# Side-chain recognition between an antibody Fv and HPr

The target was HPr from Bacillaceae, a small phosphocarrier protein of the bacterial sugar phosphotransferase system. Its site was a largely helical face with an adjoining loop, where charged and nonpolar side chains lay close together.

Target sequence: MIERQITISIENGLHARPAAELVKKLNQFKSTVSFYDGEKKINPKSVLSMMTSSIKQGQTIRVVVDGIDEEETMDWLTNNL

Starting Fv: VH: EVQLVQSGAEVKKPGASVKVSCKASGYTSNGFFMYWVRQAPGQGLEWIGEIFVLLGLLNFNEKFKSRATLTVDTSTSTAYLELSSLRSEDTAVYYCAREDDDIYWGQGTLVTVSS VL: DIQMTQSPSSLSASVGDRVTITCKASQNIYFFLAWFQQKPGKAPKGLIRSADTLLSGVPSRFSGSGSGTDFTLTISSLQPEDFATYYCQQNASYPQTFGQGTKVEIK

The two are predicted to dock like this:
């Protein structure tokens, strides 16, 4: 299990279409992934969870990755968030 | 597999409105986008706007926001684009598209605006 | 708005040729890019989403690559049914925008 703070650089944040594409990419990884906006847990492998979140550009979220490919998953997230 | 069938061609005068329908058939899910794109004769593609159907979340190209209405009737699996205050430069083929795991397109609807 | 610029605007090629089409974004769009094929009088057809992910039923001769601002669509061995116009599309930012298209013609 690895944990990292990530600041969102995507221009309009994780709004509808970026969120949907992110969900699809993340489901290619085997690790469990959780985003935390303060106390709010967001499942980035769930379209509904991502669509109801309000993660904005410049916001820092806590990312937790746990699984056999956790290093690859976290590296990808760091480079694409 | 999802198939999208759009309503037939329309001829309109400037100042009128048009409403294009897009009916989905086949297997469907809840978490998908319907979006609309137009293509003027001999031109490229222009995104109009979208709806995330499950939550009714709308996003528009600002160019169209004041004149375009996107709706979905879930009981008939039909999406609608209504464009008001038509002008000759609105003459185009209007496409609906659905995006979930794949991307599906309707056959297009030609809207001709002429005086 | 994010400008998408395709190169070349048109090309002539023979069956069997390797064809590459590029798409440049005016700002970072990460991996949020799709490729579409359109034949005259027909609706666009999706080829690739998320820069490199082939859509269902798309022949393996099509591939996509790139991230950030520079993206490439490659057709490894051009077939007769591949003569069409190709568009890239970004979906990172509203409004979503398309490239101007690249017409692939028979030589």
């Amino acid at each position: 299990m690895i944990e990292r703070q990530i600041t969102i650089s995507i221009e309009n944040g994780l709004h509808a279409r970026p969120a949907a594409e992110l969900v699809k990419k993340l489901n290619q990884f085997k690790s469990t992934v959780s985003f935390y906006d303060g106390e709010k847990k967001i499942n980035p492998k769930s379209v509904l969870s991502m669509m109801t979140s309000s993660i904005k550009q410049g916001q820092t979220i806590r990312v937790v990755v746990d699984g056999i490919d956790e290093e690859e998953t976290m590296d990808w997230l760091t480079n694409n968030l | 597999e999802v198939q999208l069938v759009q309503s037939g061609a329309e001829v309109k005068k400037p100042g009128a409105s048009v409403k294009v329908s897009c009916k989905a058939s086949g297997y469907t899910s809840n978490g998908f986008f319907m979006y609309w794109v137009r293509q003027a004769p001999g031109q490229g593609l222009e995104w109009i706007g979208e709806i995330f159907v499950l939550l009714g979340l709308l996003n528009f190209n600002e160019k169209f926001k004041s004149r375009a209405t996107l709706t979905v009737d879930t009981s008939t699996s039909t999406a609608y684009l209504e464009l008001s205050s038509l002008r000759s430069e609105d003459t185009a083929v209007y496409y609906c598209a659905r995006e979930d795991d794949d991307i599906y397109w309707g056959q297009g609807t030609l809207v001709t605006v002429s005086s | 708005d994010i400008q998408m610029t395709q190169s070349p605007s048109s090309l002539s090629a023979s069956v069997g040729d390797r064809v590459t089409i590029t798409c440049k974004a005016s700002q970072n769009i990460y991996f949020f890019l799709a490729w579409f094929q359109q034949k005259p009088g027909k609706a666009p057809k999706g080829l690739i989403r998320s820069a490199d992910t082939l859509l269902s039923g798309v022949p393996s001769r099509f591939s996509g690559s790139g991230s950030g601002t520079d993206f490439t669509l490659t057709i490894s061995s051009l077939q007769p049914e591949d003569f069409a116009t190709y568009y890239c599309q970004q979906n990172a930012s509203y409004p979503q925008t398309f490239g101007q298209g690249t017409k692939v013609e028979i030589k």

All structures and outcomes described here were computed rather than measured. Numbering is sequential along each chain and follows no antibody scheme. Binder residues are marked VH or VL, and unmarked residues belong to HPr.

At the start, VH covered V47, L48 and M51, VL reached from S9 and I10 across to W76 and N80, and both approached R17, E21 and K24. Each trial was built on and compared with the incumbent, the best design up to that point.

## Trial 1: VH E99R and VL Y30W/F31L

Bearing VH E99R and VL Y30W/F31L, the Fv was predicted to bind HPr less strongly. VH E99, in CDR-H3, had formed a salt bridge with R17, while the CDR-L1 rings had covered a surface including I10, W76 and N80. The variant could not be placed reliably. Reversing the charge beside R17 was a plausible cost, but could not be separated from the other swaps.

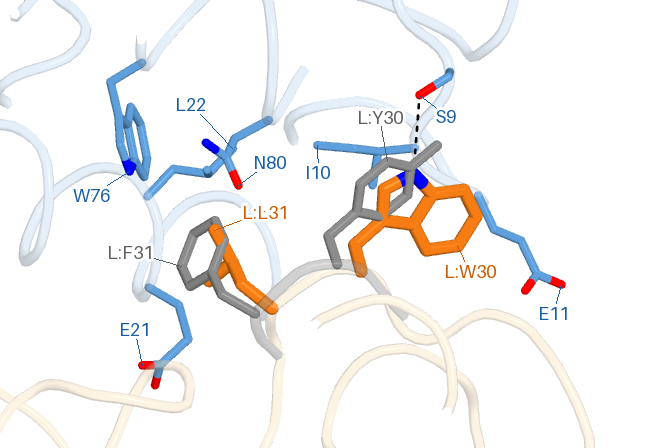
VL Y30W/F31L near S9, I10, W76 and N80, with old side chains in gray, new ones in orange and HPr residues in blue. Only one of the repeated predictions is pictured each time, with dashes for its possible hydrogen bonds; the description keeps to bonds found in a majority of the models.

## Trial 2: VL N91D

Introduced into CDR-L3, VL N91D left the predicted affinity about the same. The asparagine had only grazed R17, P18 and E21. Aspartate formed a salt bridge with R17 but also lay against the acidic E21, so attraction and repulsion may have cancelled. The starting design remained the incumbent.

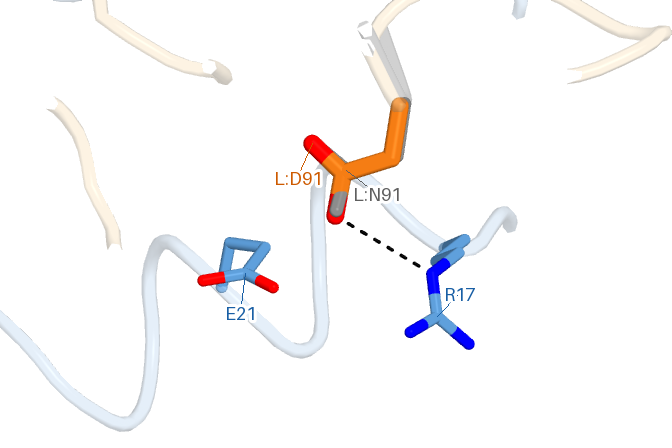
VL N91D beside R17 and E21.

## Trial 3: VL Y30T

Modelled binding after VL Y30T remained comparable, and the swap was not kept. This CDR-L1 tyrosine had hydrogen-bonded to S9 and rested on S9, I10 and N80, which threonine scarcely reached. Those contacts apparently contributed little net benefit.

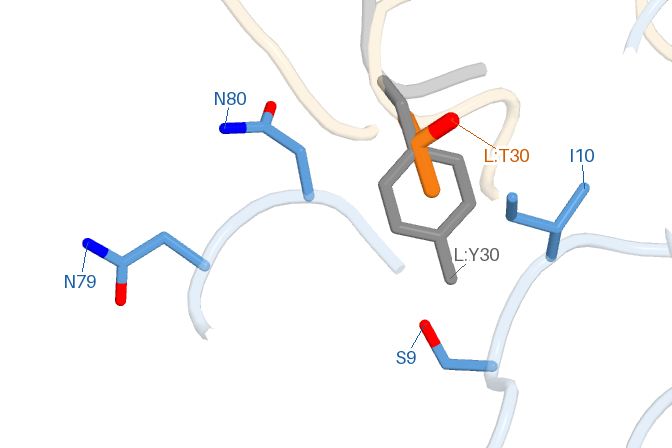
VL Y30T with S9, I10, N79 and N80.

## Trial 4: VL Q27K/F32A/S93N

With VL Q27K/F32A/S93N, the Fv was predicted to bind with essentially unchanged strength. In CDR-L1, lysine turned a hydrogen bond with E11 into a salt bridge, while alanine gave up the phenyl ring's contacts with I10, P18 and E21. In CDR-L3, VL N93 kept the hydrogen bond to N12 but not that to E11. Gains may have offset losses, and the incumbent stood.

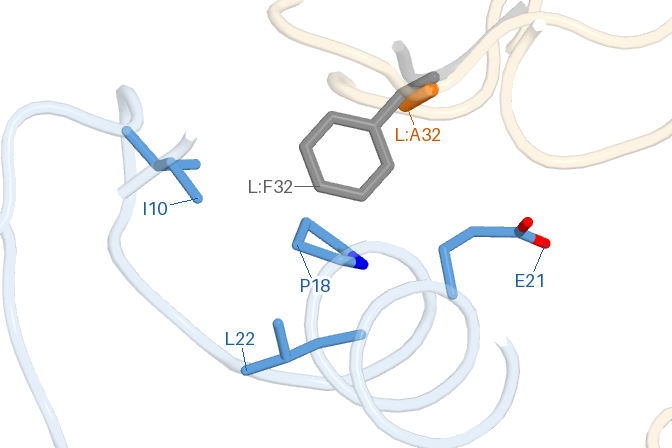
VL F32A with I10, P18, E21 and L22.

## Trial 5: VL R49K

Placed in the framework, VL R49K conserved the computed affinity and was not adopted. Arginine had paired with E21 while lying against the like-charged K24. Lysine kept the salt bridge and withdrew from K24, perhaps trading some packing for less repulsion.

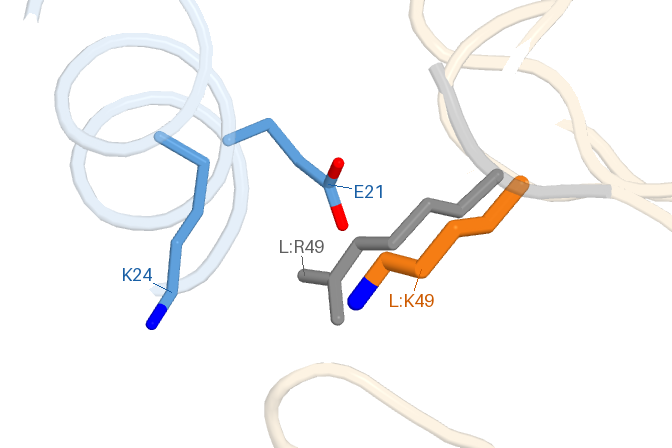
VL R49K beside E21 and K24.

## Trial 6: VL F31K/S50W/N91W

Predicted binding after VL F31K/S50W/N91W deteriorated sharply. VL F31 had nestled among E21, K25, W76 and N80, VL S50 in CDR-L2 had hydrogen-bonded to E21, and VL N91 had lain close by. No dependable model of the new complex emerged. Replacing a packed ring with a charge, or crowding the interface with two tryptophans, could have been responsible.

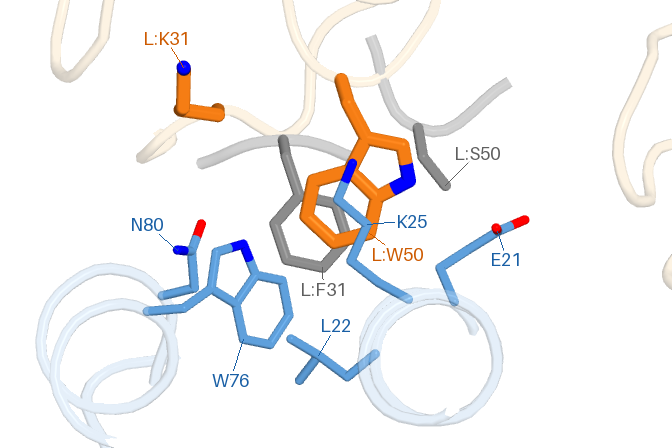
VL F31K/S50W with E21, L22, K25, W76 and N80.

## Trial 7: VH E99D

Carrying VH E99D, the Fv was predicted to bind more strongly and became the incumbent. The shorter acid kept the salt bridge to R17 and now also fitted against that residue, although it remained near E21. Elsewhere in CDR-H3, VH D100 gained a backbone hydrogen bond to K24 as VH D101 lost its salt bridge there. Since the charge was unchanged, a closer fit around R17 was the likely advantage.

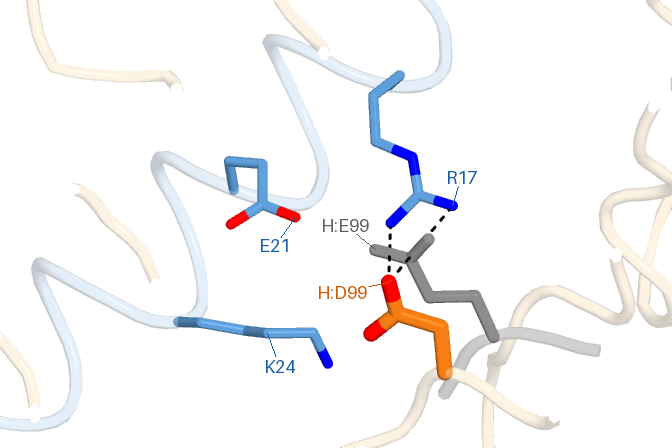
VH E99D with R17, E21 and K24.

## Trial 8: VH F52R and VL F31Y/Y94R

Introduced together, VH F52R and VL F31Y/Y94R severely compromised the predicted affinity. VH F52, in CDR-H2, had covered V47 and M51, VL F31 had met E21, L22, W76 and N80, and VL Y94, in CDR-L3, had leaned on R17. The new arrangement was uncertain. Arginine seemed ill suited to either a nonpolar patch or a cationic neighbour, but no single swap could be blamed.

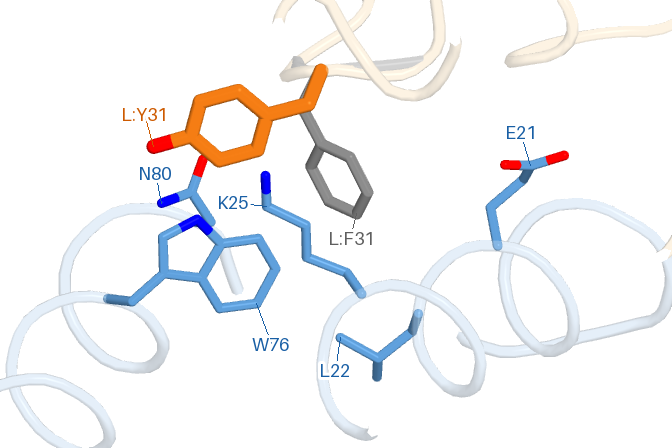
VL F31Y, with the variant laid onto the earlier design's pose, near E21, L22, K25, W76 and N80.

## Trial 9: VL Y30S/D52W/T53L

Computed binding after VL Y30S/D52W/T53L weakened. Serine left the S9 to E11 loop and hydrogen-bonded to the backbone of N80. In CDR-L2, tryptophan replaced a salt bridge to K25 with simple contact, and leucine touched Q28 where threonine had hydrogen-bonded to K25 and Q28. Because VL Y30 had tolerated shortening in trial 3, the loss of polar partners for K25 was a reasonable, though unproven, explanation.

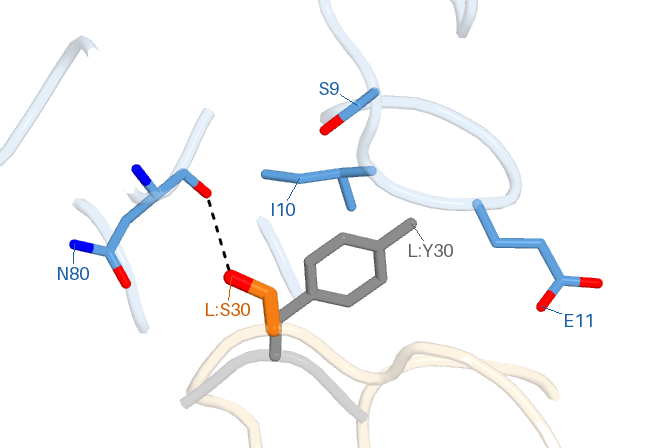
VL Y30S with S9, I10, E11 and N80.

## Trial 10: VH S29F

Bearing VH S29F, the Fv was expected to bind about as strongly as the incumbent, which was retained. Neither serine nor phenylalanine made lasting contact with HPr from this CDR-H1 position. Some polar contacts shifted elsewhere, but the added ring found no partner.

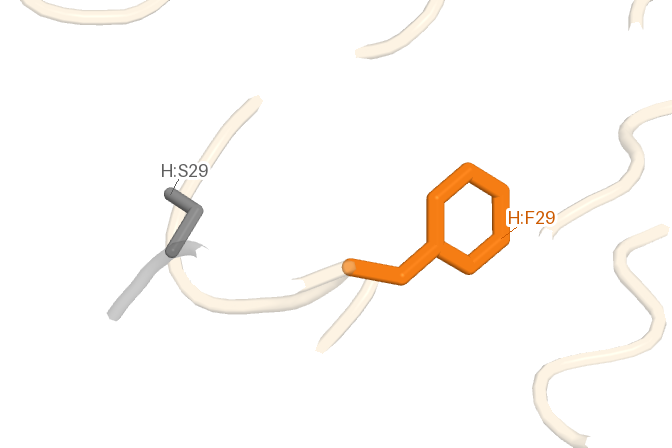
VH S29F, with the old binder laid onto the new pose and no HPr residue close enough to be drawn.

## Trial 11: VH F33E

Introduced into CDR-H1, VH F33E lowered the predicted affinity. Phenylalanine had lain across R17, A20 and M51. Glutamate instead formed a salt bridge with K24, and the Fv sat differently on HPr. The ring probably helped to set the binding orientation, a role for which the new ion pair did not compensate.

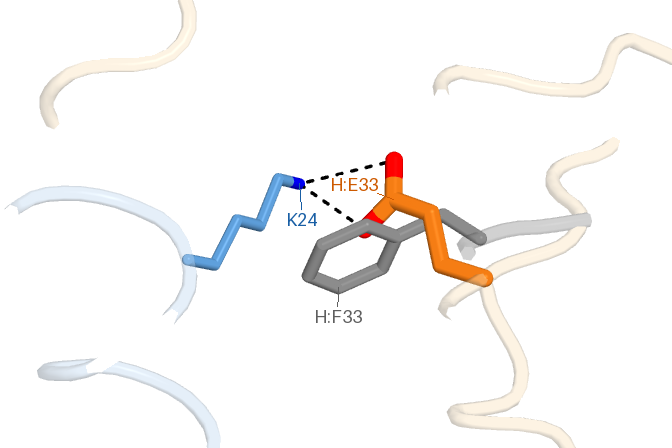
VH F33E near K24, with the old binder laid onto the new pose.

## Trial 12: VL F31Y

Modelled binding after VL F31Y alone deteriorated. Tyrosine stayed against W76 and N80 but lost the contacts that phenylalanine had made with E21 and L22. The only chemical difference was a hydroxyl, which suggested that this partly nonpolar niche accommodated a longer, polar tip poorly.

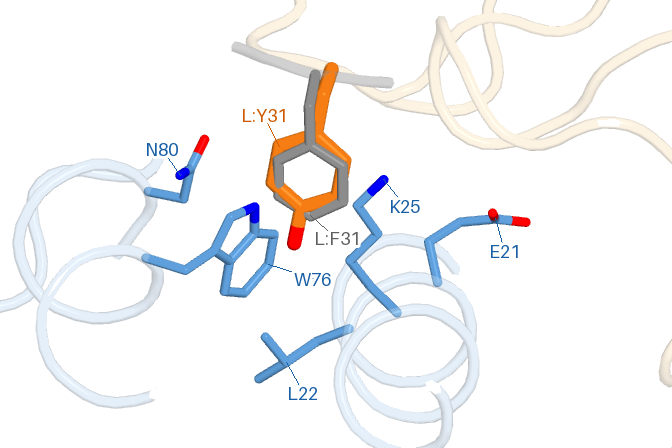
VL F31Y with E21, L22, K25, W76 and N80.

## Trial 13: VH Y35E

With VH Y35E, the Fv bound with much the same predicted strength. The CDR-H1 tyrosine had by now only brushed R17, whereas glutamate formed a salt bridge with it, and VH D100 and VH D101 both paired with K24. The cost of stripping water from the charges may have absorbed the benefit. The swap was not carried forward.

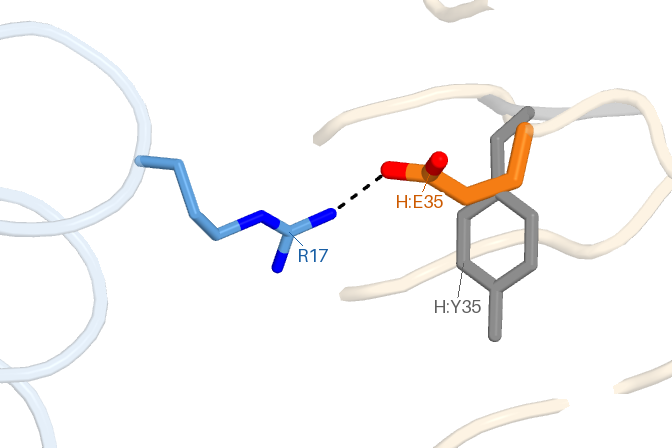
VH Y35E beside R17.

## Trial 14: VL Y94D

Placed in CDR-L3, VL Y94D improved the computed affinity and joined VH E99D in the incumbent. Tyrosine had rested against R17, yet aspartate made no persistent contact with HPr. Elsewhere, VH F33 regained A16, and VL Y30 exchanged a hydrogen bond to E11 for one to S9. These contacts did not readily explain the gain, although longer-range attraction to R17 was a possibility.

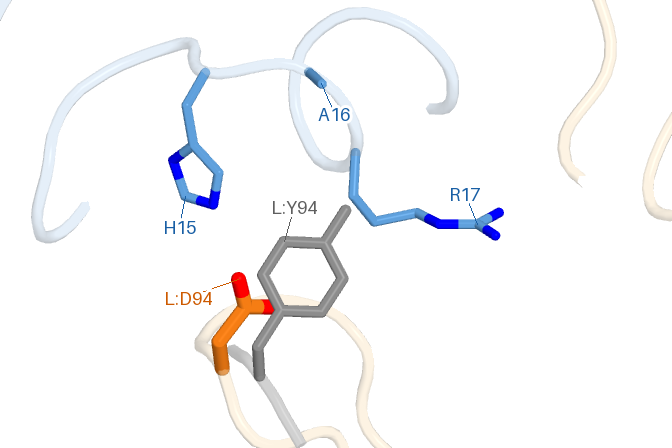
VL Y94D with H15, A16 and R17.

## Trial 15: VL F32S

Predicted binding after VL F32S fell steeply. The ring had covered I10, P18 and E21, whereas serine hydrogen-bonded to Q28 in a differently docked complex. This suggested an anchoring role for the ring, but not an absolute one: alanine had been tolerated in trial 4, on an earlier incumbent and alongside two other swaps.

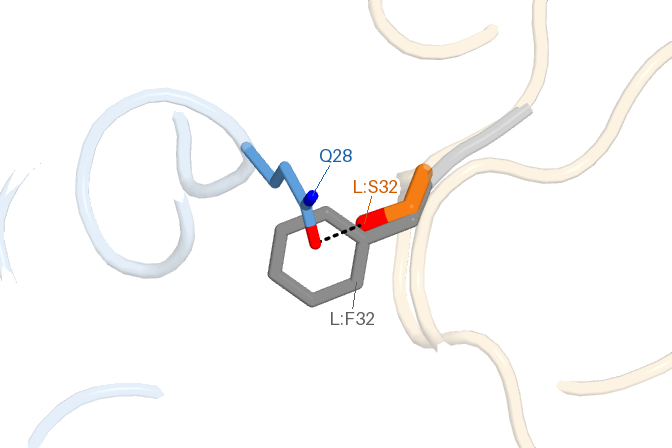
VL F32S near Q28, with the old binder laid onto the new pose.

## Trial 16: VH L55W and VL F31Y/N91T

Carrying VH L55W and VL F31Y/N91T, the Fv was predicted to bind far less strongly. In CDR-H2, tryptophan met M51 and T52 where leucine had met L48 and M51. VL Y31 lost touch with E21, L22 and K25, and VL T91 kept R17 but gave up the asparagine's hydrogen bond to E21. VL F31Y had been unfavorable alone, and the larger decline here suggested an added cost from its companions.

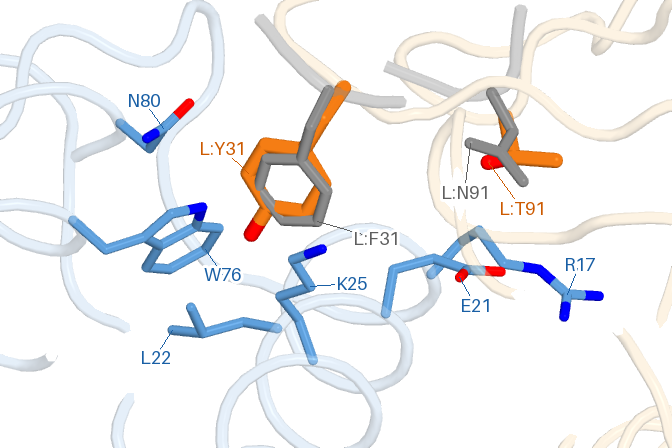
VL F31Y/N91T with R17, E21, L22, K25, W76 and N80.

## Trial 17: VH Y35R/N59L and VL R49H

Introduced together, VH Y35R/N59L and VL R49H raised the predicted affinity, and all three were kept. In CDR-H2, leucine settled onto A16, which asparagine had hardly reached. VL H49 stayed against K24 and lost the salt bridge to E21, but the swap removed a positive charge from beside R17 and K24, and VH D99 gained a salt bridge to K24. VH R35 lay against R17 despite their like charges. Better nonpolar contact and less repulsion at K24 may have outweighed that strain, but no swap was tested alone.

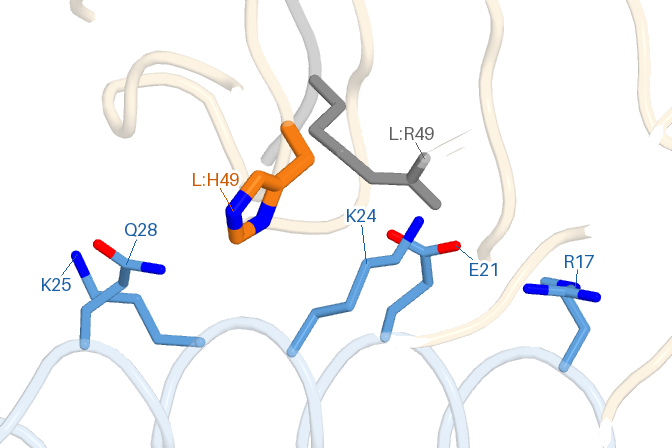
VL R49H with R17, E21, K24, K25 and Q28.

## The resulting design

The best design overall combined VH Y35R/N59L/E99D with VL R49H/Y94D, and its predicted binding was far better than that of the starting Fv.

Final Fv: VH: EVQLVQSGAEVKKPGASVKVSCKASGYTSNGFFMRWVRQAPGQGLEWIGEIFVLLGLLLFNEKFKSRATLTVDTSTSTAYLELSSLRSEDTAVYYCARDDDDIYWGQGTLVTVSS VL: DIQMTQSPSSLSASVGDRVTITCKASQNIYFFLAWFQQKPGKAPKGLIHSADTLLSGVPSRFSGSGSGTDFTLTISSLQPEDFATYYCQQNASDPQTFGQGTKVEIK

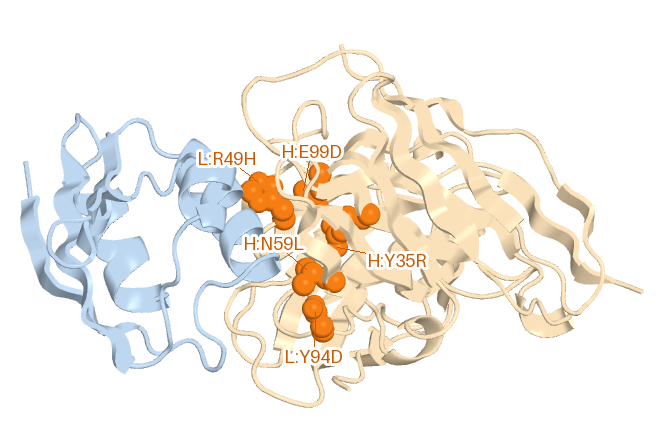
The whole final complex, with HPr in pale blue, the Fv in pale orange and the side chains that differ from the start as orange spheres.

## What HPr asked of a binder

The predictions favored nonpolar side chains on both flanks of a charged centre. The clearest cases were the phenylalanines VH F33 (on A16, R17, A20 and M51), VL F31 (on L22, W76 and N80) and VL F32 (on I10, P18 and E21), each of which outperformed a more polar replacement tested alone. VH F52, VH L55 and VH L59 extended the nonpolar cover over V47, L48, M51 and A16, although they were varied only in combination.

At the centre, the favored designs offered acids to HPr's basic residues: VH E50 to R17, VH D99 to R17 and K24, and VL D52 to K25. Aspartate was preferred to glutamate at VH 99 and to tyrosine at VL 94. Further salt bridges to R17 from VH 35 or VL 91 brought no clear gain, and VH 29 and VL 30 each tolerated a marked change in size.

The predictions argued against making the three phenylalanines more polar, even by a hydroxyl at VL 31. More tentatively, they also disfavored reversing the charge at VH 99, placing arginine on the V47 and M51 patch, depriving K25 of polar partners, and putting tryptophan where smaller side chains already met the target.